Lecture notes: mutations in a nanobody against FBFL15_1705

The target is the nucleoid-associated protein FBFL15_1705 from Flavobacterium branchiophilum.

Target sequence: MDLMGMMGKLRDTQQKMEDTKKRLDQVLIDQKSSDGFLKVSVTANGSINSLTIAEALMEDKDQLEDYLILTINKALAEAKKVNQAEMDAVTKIDMPMMPGMEDLFK

Starting nanobody, numbered sequentially along the chain: QVQLQESGGGLVQAGGSLRLSCTVSGRTSSIKYMGWFRQAAGKGREFVAAMLWSGGTTYHTDSVKGRFTISKDSAKNTMYLQMNSLKPEDTAVYYCAHGGRLLGLVDGSGVDNWGQGTQVTVSS

A model of the two together, with the target as the first chain:
């Protein structure tokens, strides 16, 4: 293994990670309250894409706020899992494990 | 004033099932959300599941989702926790509780009353 070959593989992996991150803006995670009154869509990069709030939920401000916090946080947690899995898959496929190399990928 | 009484705890082998009951009495018309919590030895009380008492909405913590189901029988003023696929990690004292806000139950900041607790022990 030479240094130039290793540096080339690192560059290619970084490019694939950047491409994957761009693609993840198009990956949507949906969550909803168990009664269906609140629906949330977020991207796998953690941006909120849409909210849909039923009329019935508009009658109780405290209930609406609690639904929003719980449902949005759940959607963002799932988005984080998807993001991590996709980025890990890119690193694992393209970079053979070498001692000490793990610290270079964050 | 609301009174809560748990029952149905016991010893069960890993992989087994139990159903807990929480009987509600007193001013039951004042209840908005009901929930289950648990406390393992040496740990704080943690949220398990909650429901809107009038029906429709339920919420479960991730560690029990798919295994535990909260429900009620309105005619008996009784809430249930059906616990399936039990693990030793589920060993705890289980408490029922009520509060005015769903988030207040989930984060533990808004419990109005607690039950006395029922022990669940899951052996390996």
């Amino acid at each position: 293994m030479d240094l130039m070959g290793m540096m080339g593989k690192l560059r290619d992996t970084q490019q694939k990670m950047e491409d994957t991150k761009k693609r993840l803006d198009q990956v949507l995670i949906d969550q909803k309250s168990s009664d269906g009154f609140l629906k949330v869509s977020v991207t796998a990069n953690g941006s909120i894409n849409s909210l849909t709030i039923a009329e019935a939920l508009m009658e109780d401000k405290d209930q609406l706020e609690d639904y929003l916090i719980l449902t949005i946080n759940k959607a963002l947690a799932e988005a984080k899992k998807v993001n991590q899995a996709e980025m890990d898959a890119v690193t694992k496929i393209d970079m053979p494990m070498m001692p000490g190399m793990e610290d270079l990928f964050k | 004033q609301v009174q809560l009484q748990e029952s149905g705890g016991g010893l069960v082998q890993a992989g087994g099932s139990l159903r807990l009951s929480c009987t509600v009495s007193g001013r039951t018309s004042s209840i908005k959300y009901m929930g289950w919590f648990r406390q393992a030895a040496g740990k704080g009380r943690e949220f398990v599941a909650a429901m809107l008492w009038s029906g429709g909405t339920t919420y479960h913590t991730d560690s029990v989702k798919g295994r535990f189901t909260i429900s009620k029988d309105s005619a008996k003023n009784t809430m249930y926790l059906q616990m399936n696929s039990l693990k030793p990690e589920d060993t705890a004292v289980y408490y029922c509780a009520h509060g005015g806000r769903l988030l207040g139950l989930v984060d533990g900041s808004g419990v109005d009353n607690w039950g006395q607790g029922t022990q669940v022990t899951v052996s390996s």

Every structure and every binding outcome in these notes was computed, not measured in a laboratory.

1. The first mutation was L103F, made in the starting design, which served as the running best. L103 sat in CDR3. Its side chain packed against the target's D66, I69 and L70, and its backbone hydrogen-bonded to D66. In the computed picture, L103F rendered the binder far less sticky toward the target, and the starting design was kept. The model gave no trustworthy placement for F103, so its new contacts are unknown. One possible reason is size: the phenylalanine ring is bulkier than leucine and may not have fitted the same space.

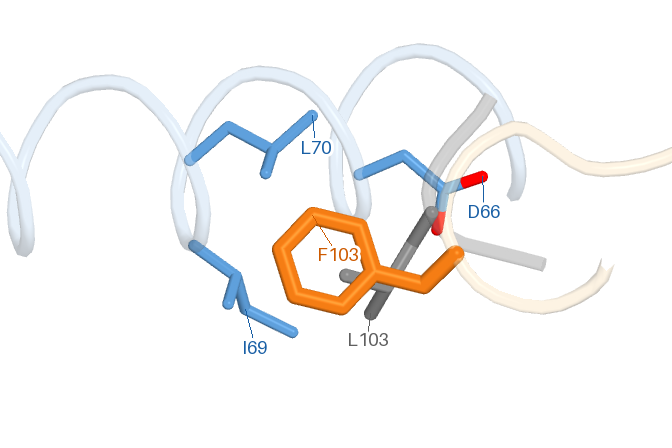
L103F, with the old side chain in gray, the new one in orange and the target's D66, I69 and L70 in blue; the variant is laid onto the earlier design's pose. Dashes in these pictures mark polar contacts in a single prediction; the text follows the consensus of the predictions, so the two can differ.

2. This step joined two mutations, Y33E + T58N. The binder's Y33, in CDR1, made only light contact with the target's Q63 and Y67. T58, in CDR2, held S34 of the target through a backbone hydrogen bond. Regarding the target, the Y33E + T58N variant was predicted to be a far worse binder than the running best, which did not change. The variant's pose was too uncertain to read contacts from. Since the two mutations came together, the loss cannot be assigned to either one.

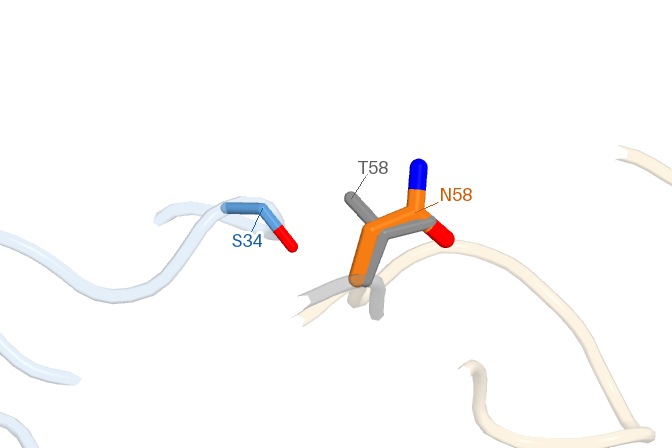
T58N beside the target's S34, with the variant laid onto the earlier design's pose.

3. Next came L102D, again in CDR3. L102 packed against the target's Y67 and L70, while its backbone hydrogen-bonded to D66. From what the model says, L102D likely diminishes binding, and by a large margin, so the running best stayed in place. No reliable contacts could be assigned to D102. The likely reason is charge: aspartate puts a negative, water-loving group where leucine had met apolar surface, and close to the target's own negative D66.

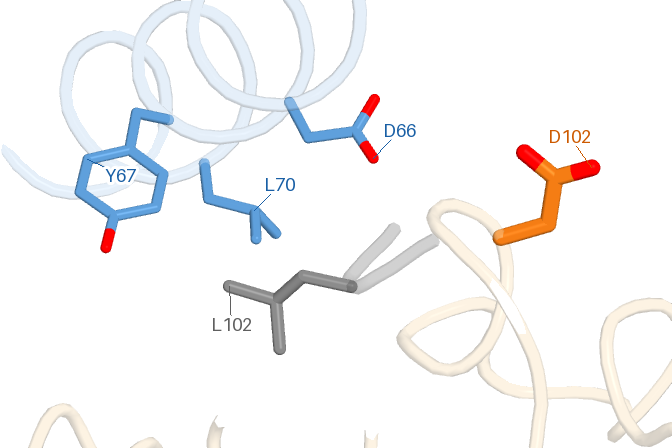
L102D with the target's D66, Y67 and L70, the variant laid onto the earlier design's pose.

4. Two neighbors in CDR2 changed together here, G56D + T57I. G56 made a backbone hydrogen bond to the target's S34. T57 hydrogen-bonded to D35 and Y67 and also packed against Y67. In the computed picture, G56D + T57I rendered the binder less sticky toward the target, and the pair was dropped. The model could not place either new residue with confidence. An added negative charge near the target's D35 may have contributed, but the pair does not show which mutation mattered more.

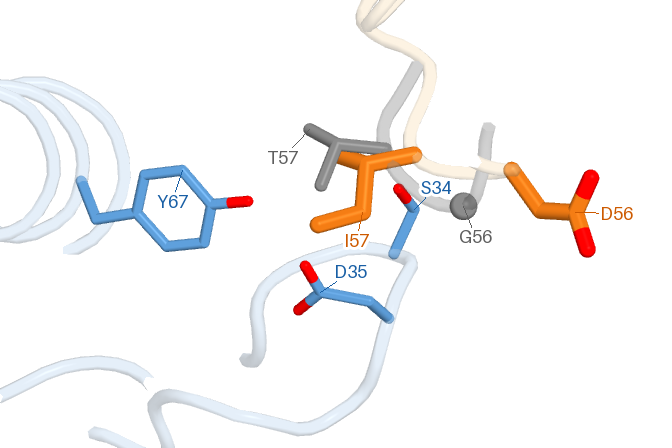
G56D and T57I with the target's S34, D35 and Y67, the variant laid onto the earlier design's pose.

5. The mutation L52H changed a CDR2 residue at the margin of the interface. L52 made only slight contact with the target's Q63. Regarding the target, the L52H variant was predicted to be about as good a binder as the running best, and the running best was left unchanged. H52 touched Q63 just as lightly as leucine had. With so little contact before or after, a small effect is unsurprising.

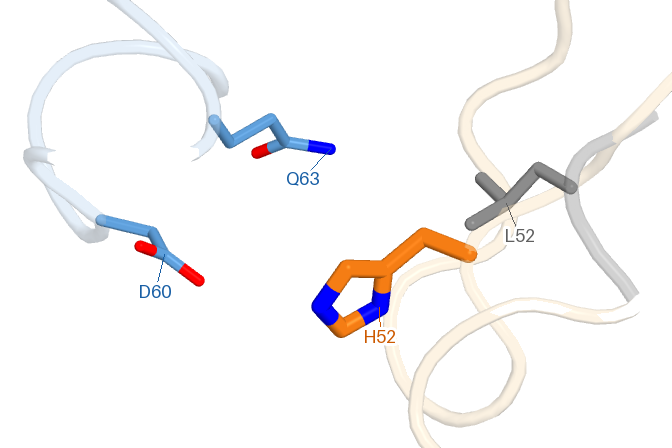
L52H near the target's D60 and Q63.

6. This step paired a CDR1 mutation with a CDR3 one, K32Y + L102H. K32 formed a salt bridge with the target's D60. L102 packed against Y67 and L70 and held D66 through its backbone. From what the model says, K32Y + L102H likely diminishes binding strongly, so neither mutation was carried forward. The new contacts could not be read with confidence. Tyrosine cannot replace lysine's positive charge opposite D60, and histidine is more polar than leucine; either change could have cost binding, and the pair does not separate them.

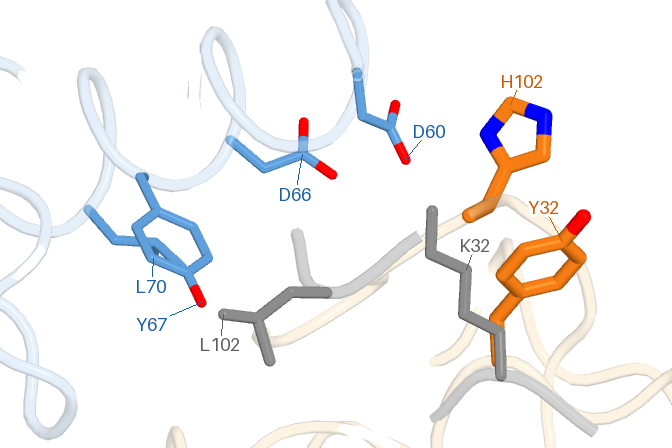
K32Y and L102H with the target's D60, D66, Y67 and L70, the variant laid onto the earlier design's pose.

7. T57R was tried alone. In the running best, T57 still hydrogen-bonded to the target's D35 and Y67 and packed against Y67. In the computed picture, T57R rendered the binder less sticky toward the target, and threonine was retained. R57 had no dependable placement. A positive side chain near D35 might have been expected to help, so simple charge matching does not account for this result, and the contacts offer no firm explanation.

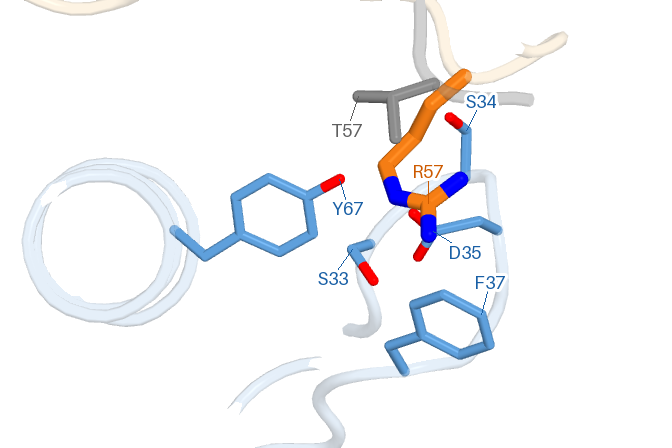
T57R with the target's S33, S34, D35, F37 and Y67, the variant laid onto the earlier design's pose.

8. The mutation Y59T shortened a CDR2 side chain. Y59 packed against L70 of the target. Regarding the target, the Y59T variant was predicted to be a far worse binder than the running best, and tyrosine stayed. The contacts of T59 could not be established. The probable reason is lost bulk: threonine is much smaller than tyrosine and has no ring to cover the apolar L70.

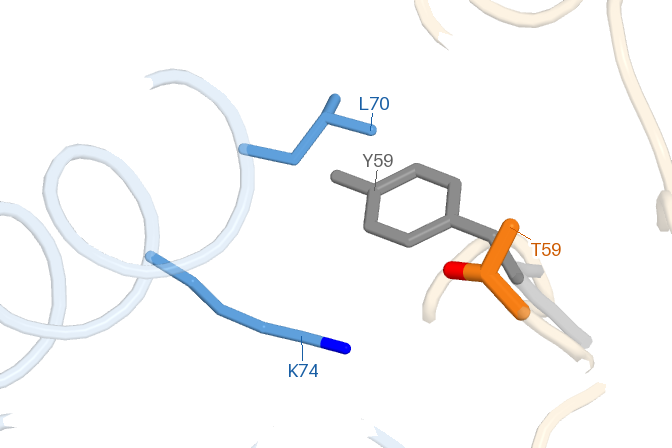
Y59T near the target's L70 and K74.

9. Here Y33H + L102I were made together. Y33 lightly touched the target's Q63 and Y67; L102 packed against Y67 and L70, with its backbone bonded to D66. From what the model says, Y33H + L102I likely diminishes binding, and the running best was again unchanged. No confident contacts were available for the new residues. Isoleucine is as apolar as leucine but differently branched, so shape may matter at 102, though the histidine at 33 could equally be responsible.

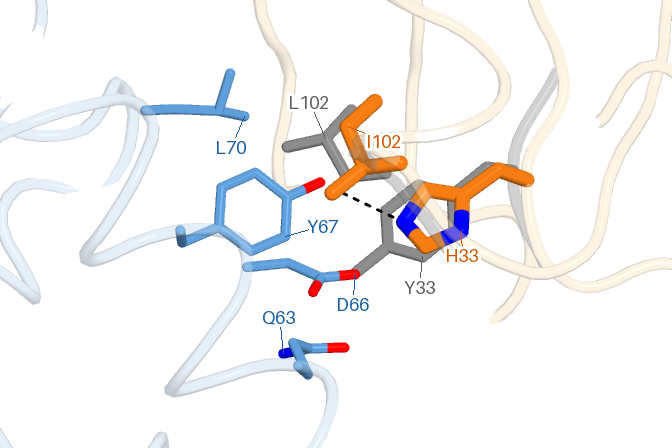
Y33H and L102I with the target's Q63, D66, Y67 and L70.

10. T58Y enlarged a CDR2 side chain. T58 had contributed a backbone hydrogen bond to the target's S34. In the computed picture, T58Y rendered the binder stickier toward the target, and this variant became the running best. Y58 packed against S34 and D35 and made its backbone hydrogen bond to D35 instead. Nearby, T57 gave up its contacts with D35 and Y67, packed against F37 and hydrogen-bonded to Q63, while the backbone of H60 picked up S34. The likely gain came from tyrosine's larger surface, with the neighboring rearrangement perhaps helping.

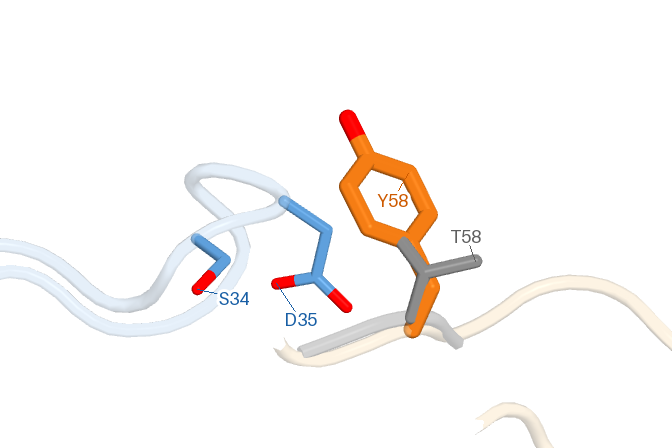
T58Y with the target's S34 and D35, the old binder laid onto the new pose.

11. On this new background, T57I + Y58I were tried together. T57 now packed against the target's F37 and hydrogen-bonded to Q63; Y58 packed against S34 and D35, with a backbone hydrogen bond to D35. Regarding the target, the T57I + Y58I variant was predicted to be a worse binder than the running best, and both mutations were set aside. I57 packed against F37 and Y67, but I58 only grazed S34, D35 and Y67. The weakened contact at 58 is a plausible cause, although the loss of the bond from 57 to Q63 may have added to it.

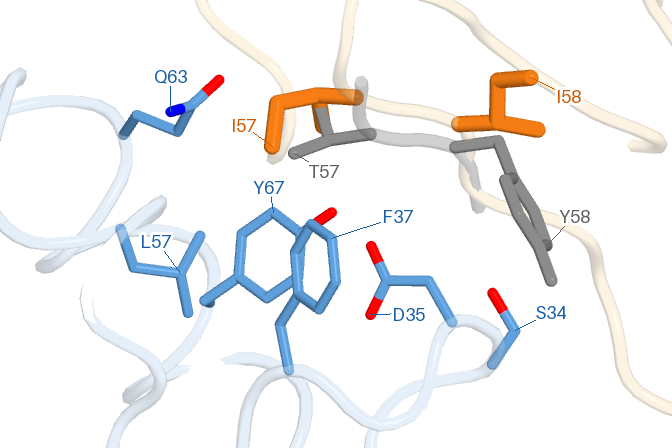
T57I and Y58I with the target's S34, D35, F37, L57, Q63 and Y67.

12. The mutation Y59W exchanged one aromatic ring for a larger one. Y59 packed against the target's L70. From what the model says, Y59W likely diminishes binding, so tyrosine was kept. W59 packed against Y67 rather than L70. Around it, T57 lost its contacts with F37 and Q63, and Y58 no longer packed against S34, though its backbone gained a bond to S34. The larger ring probably disturbed its CDR2 neighbors.

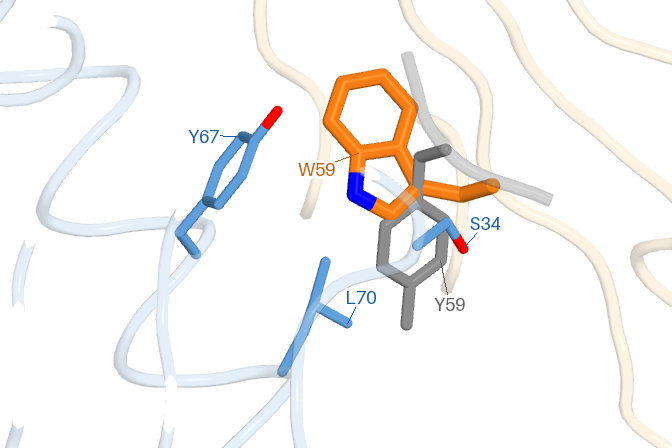
Y59W with the target's S34, Y67 and L70.

13. Y58G removed the side chain at 58 altogether. Y58 had packed against the target's S34 and D35 and bonded to D35 through its backbone. In the computed picture, Y58G rendered the binder far less sticky toward the target, and the running best kept its tyrosine. G58 retained only faint contact with S34 and D35, and T57 lost its hydrogen bond to Q63. The likely reason is the missing side-chain surface.

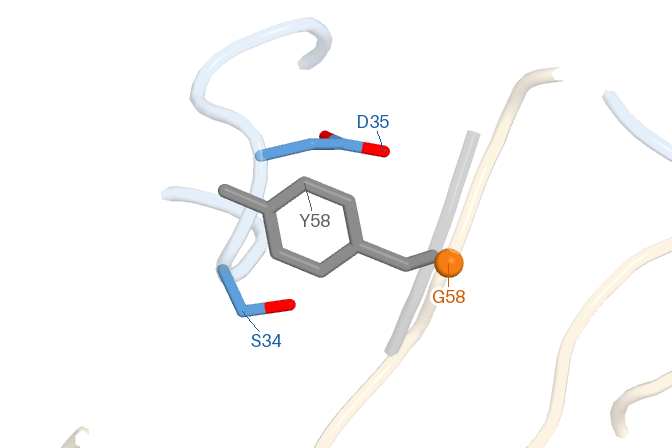
Y58G with the target's S34 and D35.

14. Two adjacent CDR2 residues changed here, G56P + T57F. G56 barely reached the target's F37, while T57 packed against F37 and hydrogen-bonded to Q63. Regarding the target, the G56P + T57F variant was predicted to be a better binder than the running best, and it took over that role. P56 packed against F37, and F57 packed against F37, A56, L57, Q63 and Y67. More apolar and aromatic contact likely outweighed the lost hydrogen bond, but the two contributions were not separated.

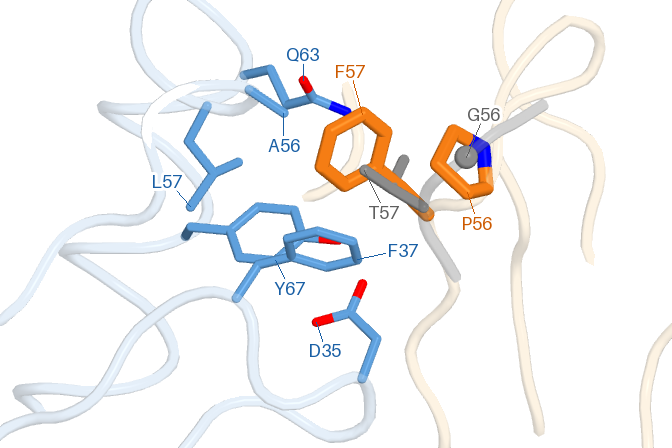
G56P and T57F with the target's D35, F37, A56, L57, Q63 and Y67.

15. K32R swapped one positive side chain for another in CDR1. K32 formed a salt bridge with the target's D60. From what the model says, K32R likely has almost no effect on binding, and lysine remained in the running best. R32 made the same salt bridge to D60. Keeping the positive charge probably explains the similar outcome.

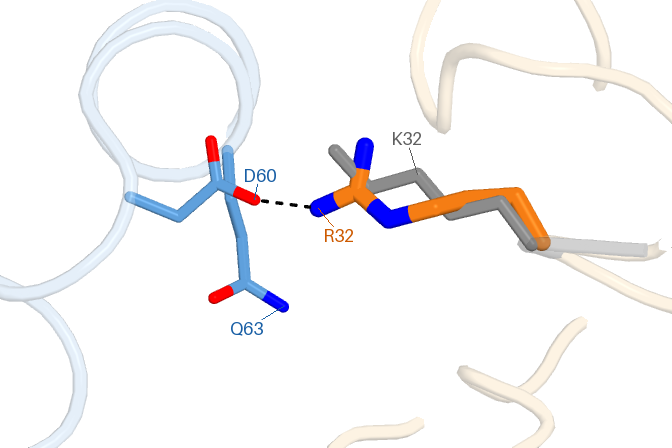
K32R with the target's D60 and Q63.

16. L52K returned to the CDR2 position that lightly touched the target's Q63. In the computed picture, L52K rendered the binder stickier toward the target, and it was carried forward as the new running best. K52 formed a salt bridge with D60, hydrogen-bonded to Q63 and packed against it, while Y33 lost a hydrogen bond to Q63. The gain likely came from placing a positive charge by the negative D60, which K32 also engaged.

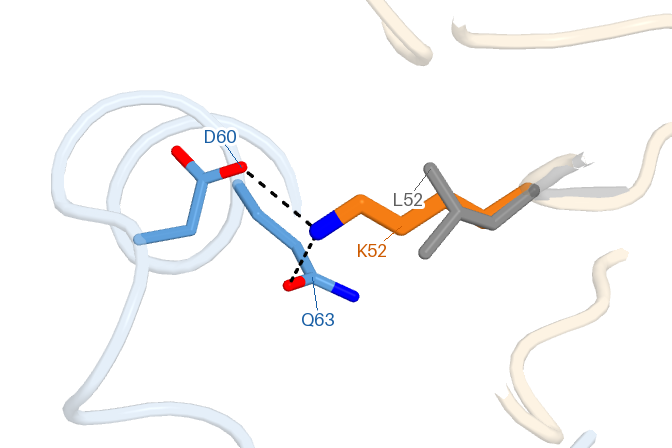
L52K with the target's D60 and Q63.

17. Y59W was tested again, now on the improved background. Y59 still packed against the target's L70. Regarding the target, the Y59W variant was predicted to be about as good a binder as the running best, so tyrosine was kept. This time W59 packed against S33, Y67, L70 and T71, and Y33 regained a hydrogen bond to Q63. Retaining contact with L70 may explain why tryptophan was better tolerated here than in step 12.

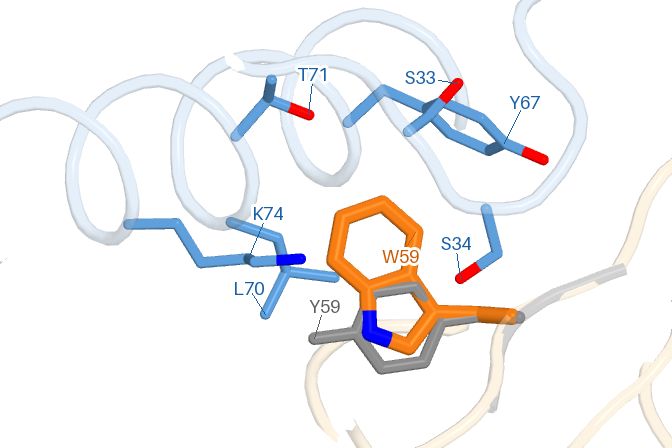
Y59W with the target's S33, S34, Y67, L70, T71 and K74.

18. L103I altered the branching of a CDR3 side chain. L103 packed against the target's D66, I69 and L70, with a backbone hydrogen bond to D66. From what the model says, L103I likely has almost no effect on binding, and the running best kept leucine. I103 preserved every one of those contacts. Isoleucine is similar to leucine in size and polarity, which fits the result.

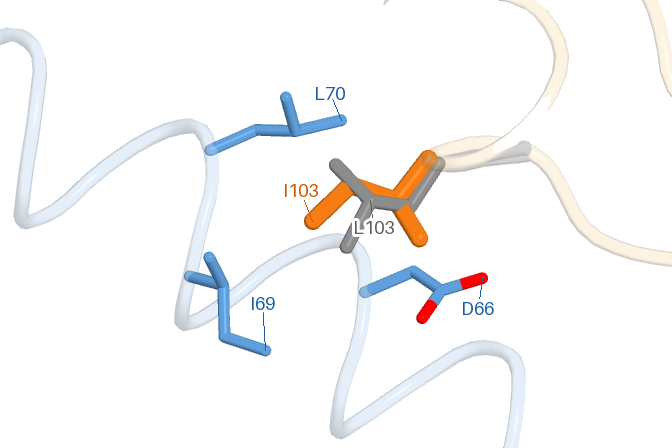
L103I with the target's D66, I69 and L70.

The overall best was the design from step 16, which carries L52K + G56P + T57F + T58Y. It was predicted to bind far better than the starting design, though confidence in its modelled interface is only moderate.

Final nanobody sequence: QVQLQESGGGLVQAGGSLRLSCTVSGRTSSIKYMGWFRQAAGKGREFVAAMKWSGPFYYHTDSVKGRFTISKDSAKNTMYLQMNSLKPEDTAVYYCAHGGRLLGLVDGSGVDNWGQGTQVTVSS

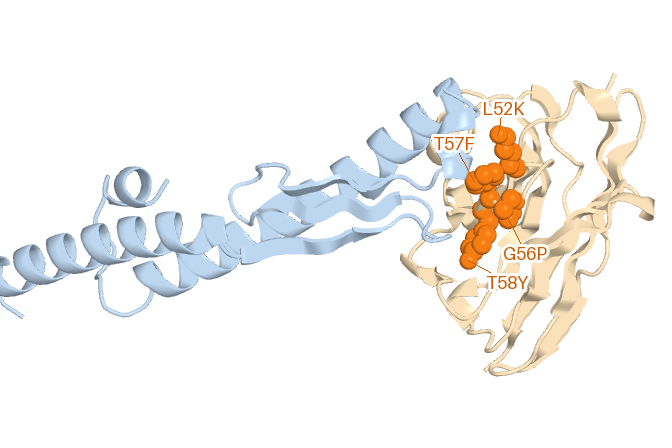
The whole final complex, with the target in pale blue, the binder in pale orange and the side chains that differ from the start as orange spheres.

What this target wants from a binder

The predictions favor an apolar CDR3 tip set against the target's Y67, I69 and L70. At binder position 102, keep leucine: aspartate alone was strongly unfavorable, while histidine and isoleucine were tried only beside other mutations, both times with a loss. At 103, leucine and isoleucine looked interchangeable, but phenylalanine did not.

CDR2 should offer aromatic surface. At 58, tyrosine was favored over threonine and far over glycine; isoleucine and asparagine also appeared in losing variants, but only in pairs. At 57, phenylalanine did well together with proline at 56, so the credit is shared. Arginine at 57 looked poor in the starting background, as did isoleucine in two different pairs. At 59, the predictions favor an aromatic ring over L70: threonine was costly, and tryptophan matched tyrosine only in the later background.

Near the target's D60, positive charge is favored. Lysine or arginine served equally at 32, and lysine at 52 added a second salt bridge where histidine had brought no gain. Tyrosine at 32 was tried only alongside L102H, so its own cost is unknown. Position 33 was likewise changed only in pairs and supports no firm rule.

R101, with salt bridges to D62, E65 and D66, D62 of the binder, with one to K74, and V106, packed on L70, were never varied. Their contacts make them sensible to keep, but their importance is untested. Above all, the predictions advise against negative charge at 102 beside D66, against stripping the side chain at 58, and against losing the ring at 59.